# Mutating a minibinder against RimM

The target is ribosome maturation factor RimM from a Tissierellia bacterium.

Target sequence: MILVGKTTKTVGLKGEIKLFILEPDLLEIGGVYCLGNKSHSIEKLRFVKNAAIIKFSGIDTIEEAQKHLQKELTRKKEDVELEEDEFFYSDLLGVKVFDEQGKALGEIVDILQPSSQNIYVIRGETEFLLPGVKEFILSIDMEKRQMIVSLIEGLK

Starting binder: RRSRQLRIRIRNGLFEAVRAALILYIEKLGNFRKGLRYLKYFYRKGLITERQYRELLRIYEKVRRRNRKNLRRF

Predicted complex (target, then binder):
Amino acid sequence: MILVGKTTKTVGLKGEIKLFILEPDLLEIGGVYCLGNKSHSIEKLRFVKNAAIIKFSGIDTIEEAQKHLQKELTRKKEDVELEEDEFFYSDLLGVKVFDEQGKALGEIVDILQPSSQNIYVIRGETEFLLPGVKEFILSIDMEKRQMIVSLIEGLK
Amino acid sequence: RRSRQLRIRIRNGLFEAVRAALILYIEKLGNFRKGLRYLKYFYRKGLITERQYRELLRIYEKVRRRNRKNLRRF
Repeated sequence: MILVGKTTKTVGLKGEIKLFILEPDLLEIGGVYCLGNKSHSIEKLRFVKNAAIIKFSGIDTIEEAQKHLQKELTRKKEDVELEEDEFFYSDLLGVKVFDEQGKALGEIVDILQPSSQNIYVIRGETEFLLPGVKEFILSIDMEKRQMIVSLIEGLK
Repeated sequence: RRSRQLRIRIRNGLFEAVRAALILYIEKLGNFRKGLRYLKYFYRKGLITERQYRELLRIYEKVRRRNRKNLRRF
């Protein structure tokens, strides 16, 4: 279960709930979420500053919405669909990194996200930064947990 | 708190990624030698243009001068 946010208060009279957002890219209309011990889908979704206003399935009045305040909104990892060039951050940690010749370069210990970029922190004998772009990342094999990179020796 | 982006995509946009990595080296890690080597590598390999190289070099030198000023306070 992935924590998406926390409900804070009701909005309006027709069951909308304000959510403090922890994972904004996991909020989507039609998605299935766990709130309390029950599953709900999102019927309507709008963002307001650093929060979301959400209409959940089956919650249609302010009285019903009030029962769901101060609760964690979660989503199953298996319900999140990945594009073929997408990976979960947590799944990439510990992936072994090799150059095109098969030389071990270390493993992924973090991914930093400055300015909407993904910069991989790779720790081997030394620690170095690899830009997360197709020019350098040739393949990622999650079954073998290996990443093949086009790396020039002077970057280490 | 959990990562702000749980889903990671392999991107295009080499220059912006190189810029971000350079800034991490010199601002957060304080490793100017690796930062400069990194910048020159991309330029020598033709992966960034001369204009892009000069832009990144200006950023590098600005941060380096600021860092030297702080060290002289000892």

All structures and binding outcomes here were computed, not measured.

## Variant 1

The first mutation changed the binder's alanine 21 to threonine, in helix 1, where the alanine rested on target Ile119. Following this, the binder was predicted to bind more strongly, and it became the running best. Thr21 reached target Leu129 as well, so the slightly larger side chain probably filled spare room on this hydrophobic patch.

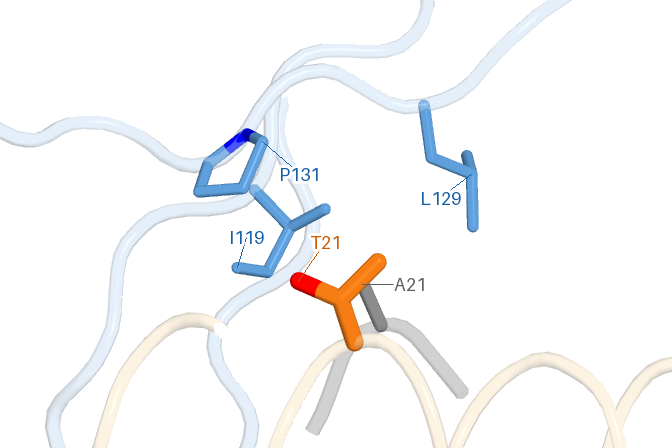
Alanine 21 to threonine, with the old side chain gray, the new one orange, and target Ile119, Leu129 and Pro131 blue. Only one of the repeated predictions is pictured each time, with dashes for its possible hydrogen bonds; the text follows the consensus of the predictions, so the two can differ.

## Variant 2

Next came isoleucine 10 to tyrosine. This loop residue sat among target Phe87, Val133, Lys134, Ile137 and Ile140, with a backbone hydrogen bond to Asp85. Grafting tyrosine onto the running best greatly loosened its predicted grip. Tyr10 left that pocket, lying against target Gly132 and bonding to the Lys134 backbone. The ring was probably too bulky for the site.

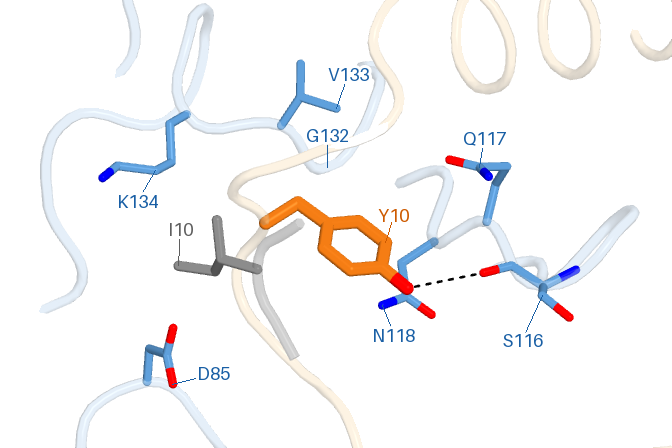
Isoleucine 10 to tyrosine, near target Asp85, Gly132, Val133 and Lys134.

## Variant 3

This variant combined arginine 2 to alanine, glutamate 16 to leucine, alanine 20 to serine and tyrosine 41 to leucine. Arg2 and Glu16 only grazed the target, Ala20 met its Pro114 and Gln117, and Tyr41, in helix 2, touched Gly154 and hydrogen-bonded to the Leu151 backbone.

The modelled association deteriorated sharply. Ser20 kept its neighbors, while Leu41 lay along target Ile152 to Leu155 without the hydrogen bond, one possible cause among several.

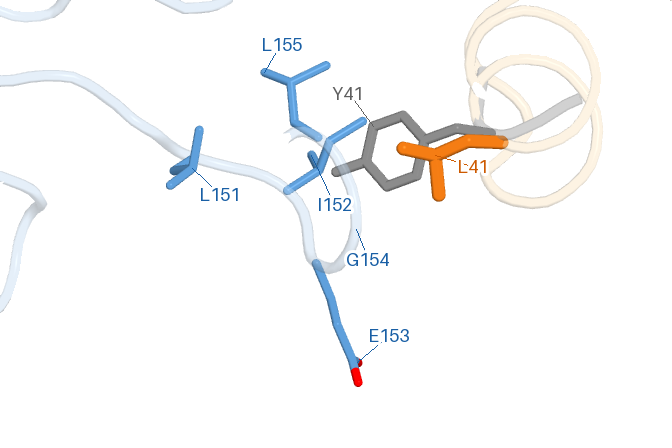
Tyrosine 41 to leucine, beside target Leu151 through Leu155.

## Variant 4

The mutations were arginine 11 to serine, leucine 14 to phenylalanine, threonine 21 to isoleucine and tyrosine 41 to threonine. Arg11 bonded to the target backbone at Ser116, Gly132 and Lys134, Leu14 touched Glu135 and Phe136, and Thr21 and Tyr41 sat as before.

Computationally, this binder bound very unfavorably compared with the running best. Phe14 added target Val133, and Ile21 traded Leu129 for Pro131. Losing the hydrogen bonds to target Ser116 and Leu151 may have outweighed the new packing.

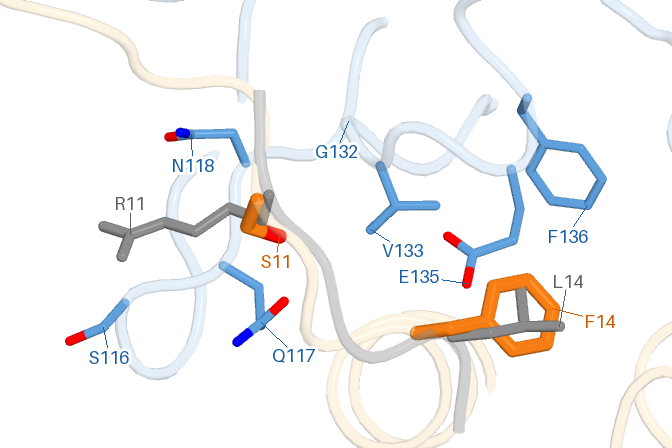
Arginine 11 to serine and leucine 14 to phenylalanine, near target Ser116, Val133 and Phe136.

## Variant 5

Here glycine 13 to proline joined threonine 21 to valine, tyrosine 41 to methionine and leucine 47 to phenylalanine. Gly13 brushed target Val133, Thr21 covered Ile119 and Leu129, and Tyr41 and Leu47 both met Leu151.

Predicted affinity fell steeply, and no reliable bound arrangement emerged. Proline may have strained the turn into helix 1, but there were no contacts to check.

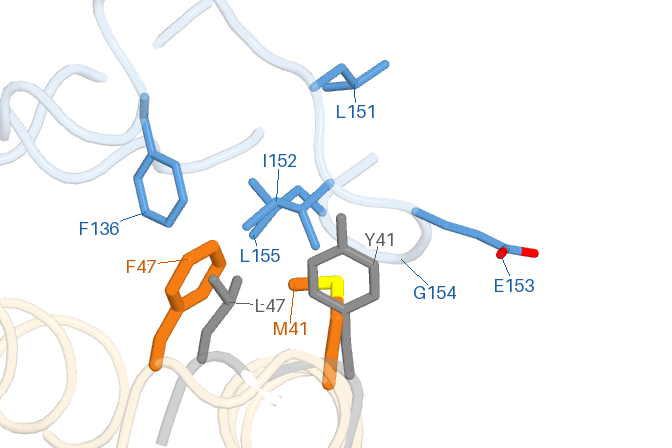
Tyrosine 41 to methionine and leucine 47 to phenylalanine, near target Phe136 and Leu151.

## Variant 6

Tyrosine 41 to methionine was then tried alone, replacing the residue bonded to target Leu151. For predicted binding, it was detrimental. Met41 touched target Ile152 and Leu155 but had no hydroxyl to offer, suggesting that hydrophobic contact alone could not replace tyrosine here.

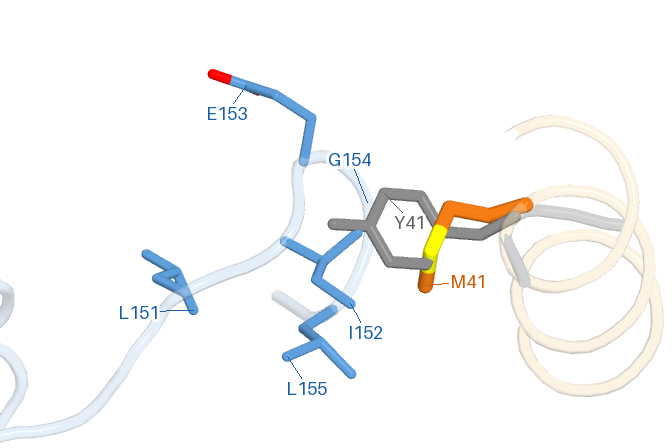
Tyrosine 41 to methionine, beside target Leu151, Ile152 and Leu155.

## Variant 7

This variant made arginine 4 to tyrosine, leucine 6 to isoleucine and isoleucine 8 to serine. Arg4 leaned on target Tyr89, and Leu6 on Ile2, Glu23 and Leu26. Ile8, in the binder's strand, nestled among target Tyr89, Leu92, Ile111 and Asn118.

The binder was expected to bind far more weakly. Tyr4 moved to target Leu22, and Ile6 lost Ile2 and Leu26. Ser8 hydrogen-bonded to target Asn118 and Tyr120, probably poor compensation for vacating a largely hydrophobic pocket.

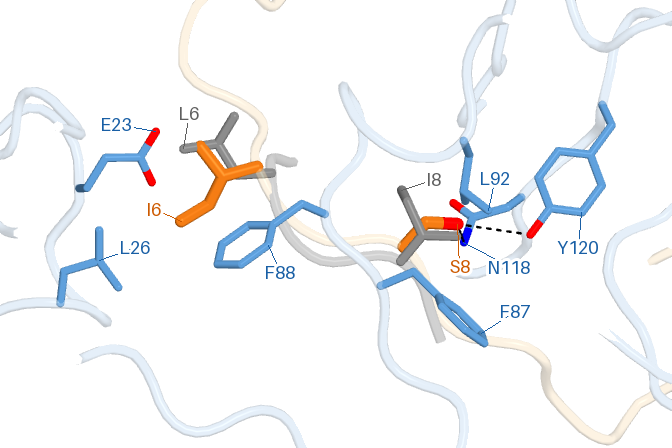
Isoleucine 8 to serine and leucine 6 to isoleucine, near target Leu26, Leu92, Asn118 and Tyr120.

## Variant 8

Next were arginine 4 to lysine, glutamine 5 to arginine, isoleucine 8 to valine and alanine 17 to glycine. Arg4 touched target Tyr89, Gln5's backbone bonded to Gln113, Ile8 filled its pocket, and Ala17 met Val133.

Together they loosened the modelled grip. Arg5 and Val8 preserved the old contacts, and Lys4 added a salt bridge to target Asp110. Gly17 made only glancing contacts and may also have destabilized helix 1.

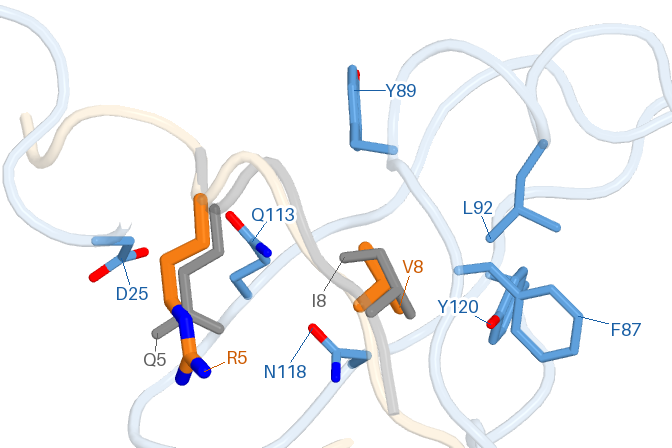
Isoleucine 8 to valine and glutamine 5 to arginine, near target Tyr89, Leu92 and Gln113.

## Variant 9

The mutations were arginine 1 to alanine, leucine 24 to phenylalanine and lysine 34 to glutamate. Arg1 had no stable partner, Leu24 covered target Leu112, Pro114, Ile119 and Leu129, and Lys34 bonded to the Glu127 backbone.

The predicted association became much poorer. Phe24 lost target Pro114 and Ile119, Glu34 lost contact, and binder Tyr25 no longer bonded to target Leu129. An ill-fitting ring and the charge reversal were both plausible causes.

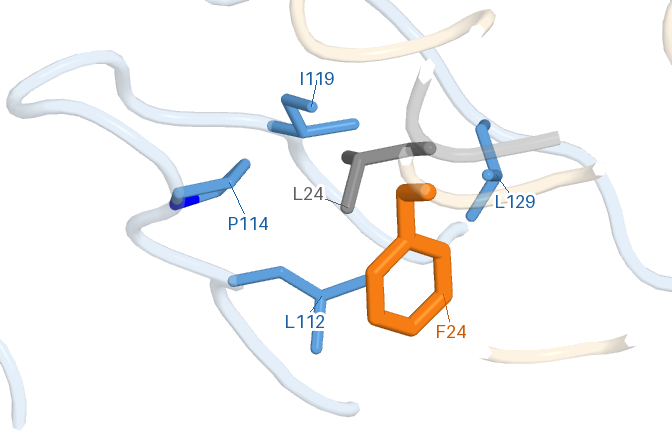
Leucine 24 to phenylalanine, with target Leu112, Pro114, Ile119 and Leu129.

## Variant 10

This variant combined serine 3 to proline, glutamine 5 to arginine, isoleucine 8 to valine and arginine 11 to asparagine. Ser3 had no lasting contact, Gln5 bonded to target Gln113, Ile8 occupied the Leu92 pocket, and Arg11's side chain reached Ser116.

In the calculations it bound favorably, and all four mutations entered the running best. Val8 still filled the pocket, Arg5 lay against target Gln113, and Asn11 kept its backbone bonds while adding a hydrogen bond to target Asn118. That bond may have helped, though no mutation was isolated.

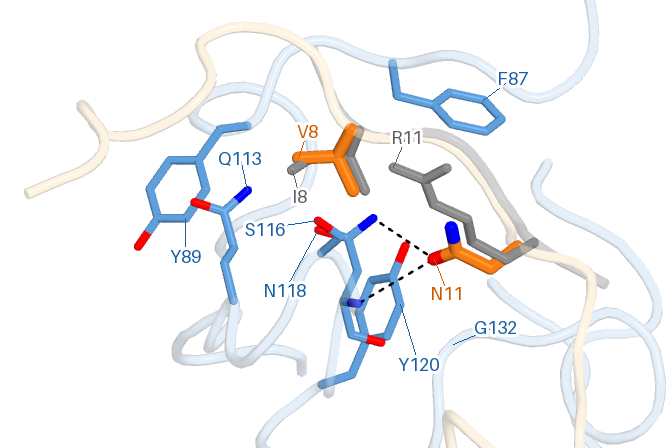
Isoleucine 8 to valine and arginine 11 to asparagine, near target Tyr89, Ser116 and Asn118.

## Variant 11

Then came asparagine 11 to methionine, leucine 29 to phenylalanine and tyrosine 38 to valine. Asn11 bonded to target Asn118, Leu29 just reached Leu129 from helix 1, and Tyr38 touched Leu155 from helix 2.

Predicted affinity went up, making this the running best. Met11 kept only the backbone bonds, binder Arg5 picked up target Asn118, and Val38 retained Leu155. Phe29 covered target Leu112 and Leu129, so broader hydrophobic coverage may have contributed.

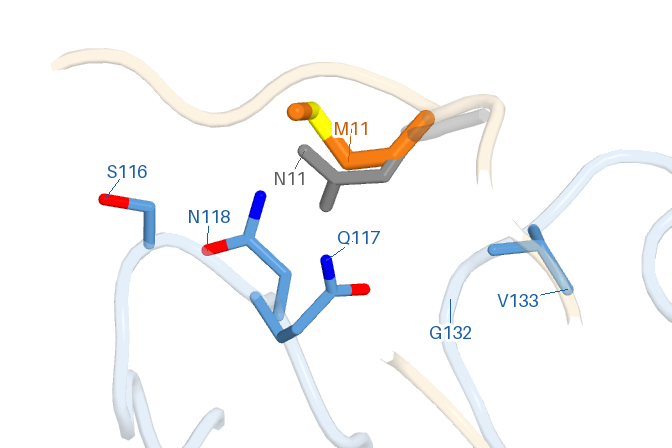
Asparagine 11 to methionine, near target Asn118, Gly132 and Val133.

## Variant 12

This one made proline 3 to leucine, valine 8 to leucine and phenylalanine 29 to tryptophan. Pro3 had no regular partner, Val8 sat in the target's Leu92 pocket, and Phe29 spanned Leu112 and Leu129.

For predicted binding the set was neutral, and it was not kept. Trp29 lost target Leu112, while Leu8 matched valine's contacts, suggesting that the pocket accepted several aliphatic shapes.

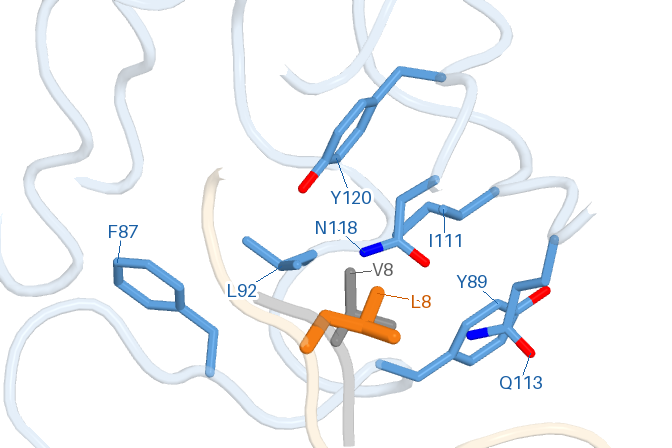
Valine 8 to leucine, among target Tyr89, Leu92, Ile111 and Asn118.

## Variant 13

The mutations were proline 3 to tyrosine, arginine 5 to phenylalanine, arginine 7 to leucine and methionine 11 to tryptophan. Pro3 was free, Arg5 bonded to target Gln113 and Asn118, and Met11 to Gly132 and Lys134. Arg7 lay across target Val80, Leu82, Glu86 and Phe88 and bonded to the Glu81 backbone.

Modelled binding was much weaker. Phe5 moved to target Ile2, Glu23 and Phe88, Leu7 made little contact, and Trp11 lost the backbone bonds. Stripping so many hydrogen bonds from this acidic region was the likely cost.

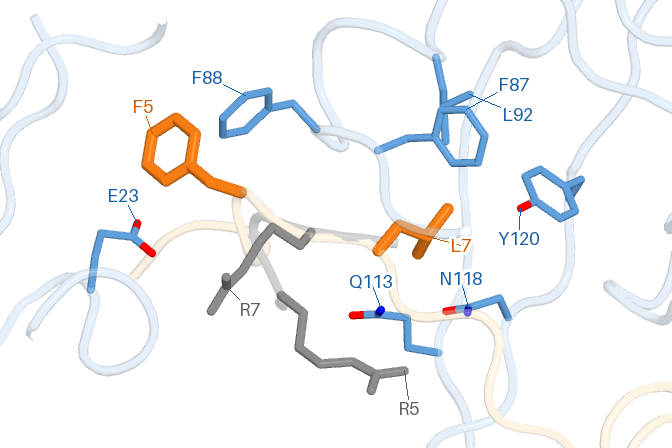
Arginine 7 to leucine and arginine 5 to phenylalanine, near target Glu23, Phe88 and Gln113.

## Variant 14

Here arginine 4 to phenylalanine accompanied arginine 5 to lysine, asparagine 12 to glutamate and leucine 14 to asparagine. Arg4 engaged target Tyr89 and Asp110, Arg5 held Gln113 and Asn118, Asn12 skimmed Lys134, and Leu14 met Glu135 and Phe136.

The predicted grip was essentially unchanged, so the running best stayed. Contacts with target Asp110, Asn118 and Phe136 disappeared from these positions, perhaps offset by Glu12's new salt bridge to target Lys134.

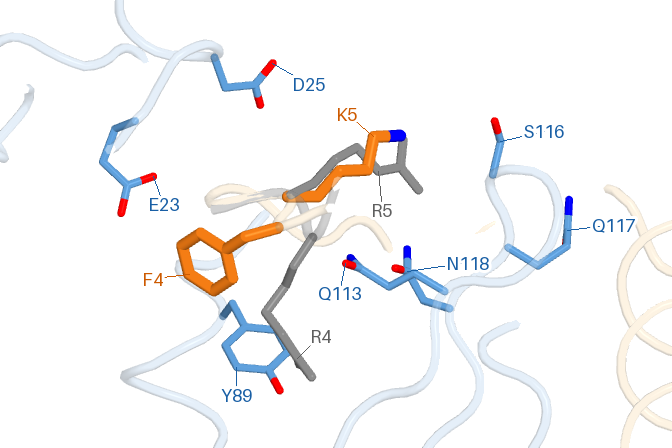
Arginine 5 to lysine and arginine 4 to phenylalanine, near target Tyr89, Gln113 and Asn118.

## Variant 15

Next were asparagine 12 to aspartate, glutamate 16 to lysine and alanine 17 to arginine. Asn12 and Glu16 grazed target Gln117, and Ala17 sat against Val133. The computed association deteriorated badly, leaving no dependable model of the complex. Arginine may simply have been too large for alanine's spot.

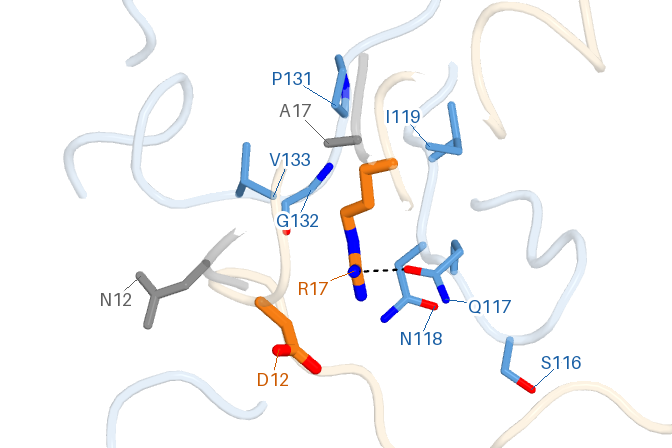
Alanine 17 to arginine and asparagine 12 to aspartate, near target Gln117, Pro131 and Val133.

## Variant 16

Leucine 47 to tyrosine changed a loop residue touching target Phe136 and Leu151. Computationally, it bound comparably to the running best and was not adopted. Tyr47 kept both partners, suggesting room for a ring but little benefit from one.

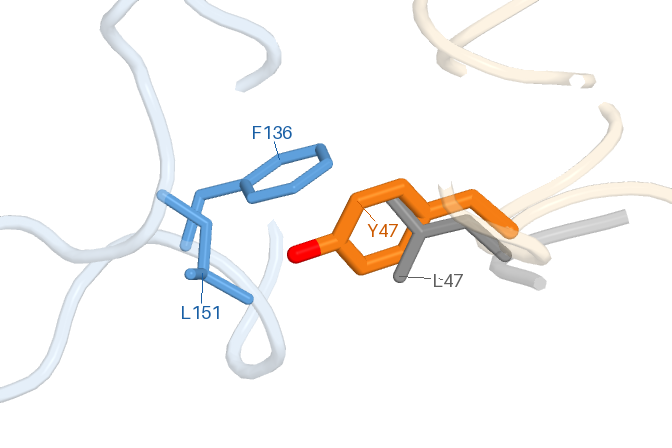
Leucine 47 to tyrosine, with target Phe136 and Leu151.

## Variant 17

This variant combined arginine 2 to lysine, isoleucine 10 to phenylalanine, glutamate 16 to methionine and alanine 20 to aspartate. Arg2 and Glu16 were marginal, Ile10 filled the target's Phe87 pocket, and Ala20 touched Pro114, Gln117 and Ile119.

Predicted affinity held steady, and the running best stayed. The binder shifted, with Asp20 hydrogen-bonding to target Ser115 and Phe10 moving to Gln117. Like tyrosine, phenylalanine left the pocket, but the new arrangement apparently compensated.

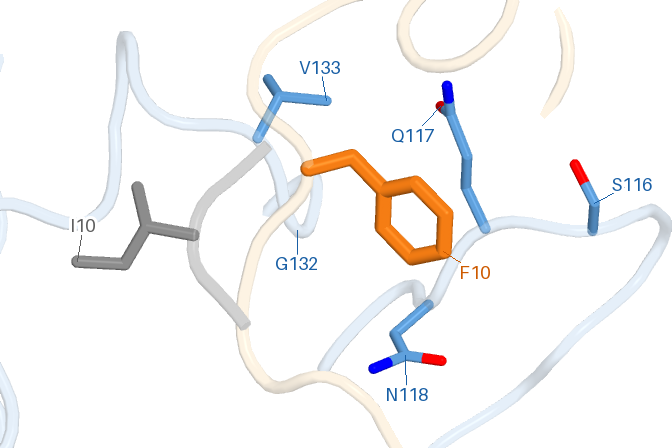
Isoleucine 10 to phenylalanine, with the old binder overlaid on the new pose, near target Gln117 and Gly132.

## Variant 18

The mutations were arginine 9 to asparagine, asparagine 12 to aspartate and leucine 24 to lysine. Arg9 formed a salt bridge with target Glu83, Asn12 made only light contacts, and Leu24 covered the Leu112 and Leu129 patch.

The set was strongly detrimental to predicted binding. The binder shifted, Asn9 moved to target Val133, Lys134 and Ile137, Asp12 lost contact, and Lys24 lost Leu129. Removing a salt bridge and putting charge on a hydrophobic patch could both have hurt.

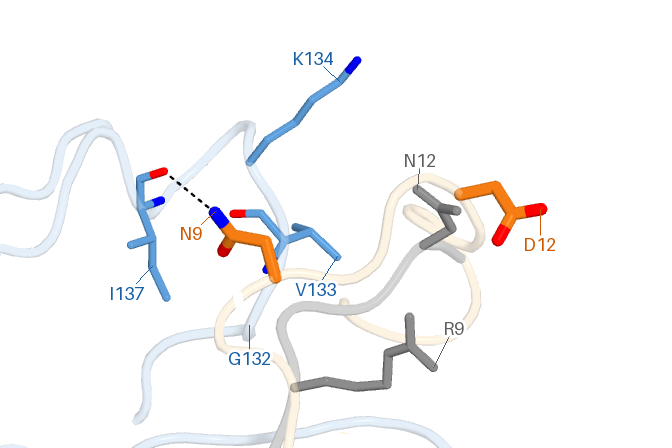
Arginine 9 to asparagine and asparagine 12 to aspartate, with the old binder overlaid on the new pose, near target Lys134 and Ile137.

## What the predictions favor

The best design was variant 11, carrying Pro3, Arg5, Val8, Met11, Thr21, Phe29 and Val38. Its interface was modelled with confidence, and it was predicted to bind far better than the start.

Final binder: RRPRRLRVRIMNGLFEAVRATLILYIEKFGNFRKGLRVLKYFYRKGLITERQYRELLRIYEKVRRRNRKNLRRF

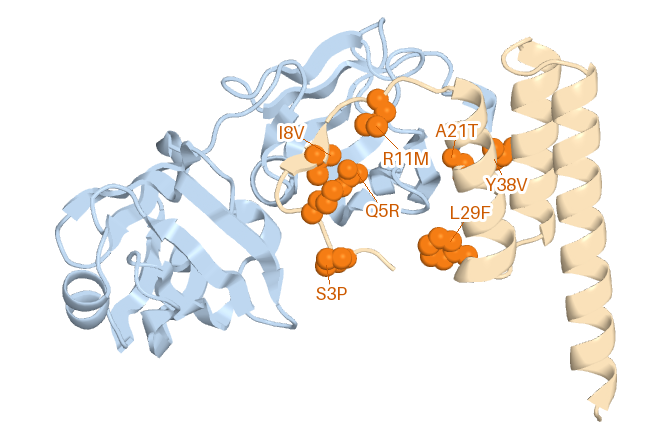
The final complex, with the target pale blue, the binder pale orange and the mutated side chains as orange spheres.

The predictions favor binder residues 6 to 11 making backbone hydrogen bonds to target Tyr89, Phe87, Asp85, Gly132 and Lys134. Along that stretch, they prefer an aliphatic side chain at 8, isoleucine at 10, and arginines at 7 and 9 facing the acidic target loop.

On helix 1, they favor small residues at 17 and 20, with Thr21, Leu24 and Phe29 covering the target's hydrophobic Leu112, Ile119 and Leu129 patch. On helix 2, they favor Tyr41, whose hydroxyl can reach the backbone of target Leu151.

Single mutations argue against tyrosine at 10 and methionine at 41. Less certainly, since they came in groups, the predictions discourage serine at 8, proline at 13, glycine or arginine at 17, a ring or charge at 24, and glutamate at 34.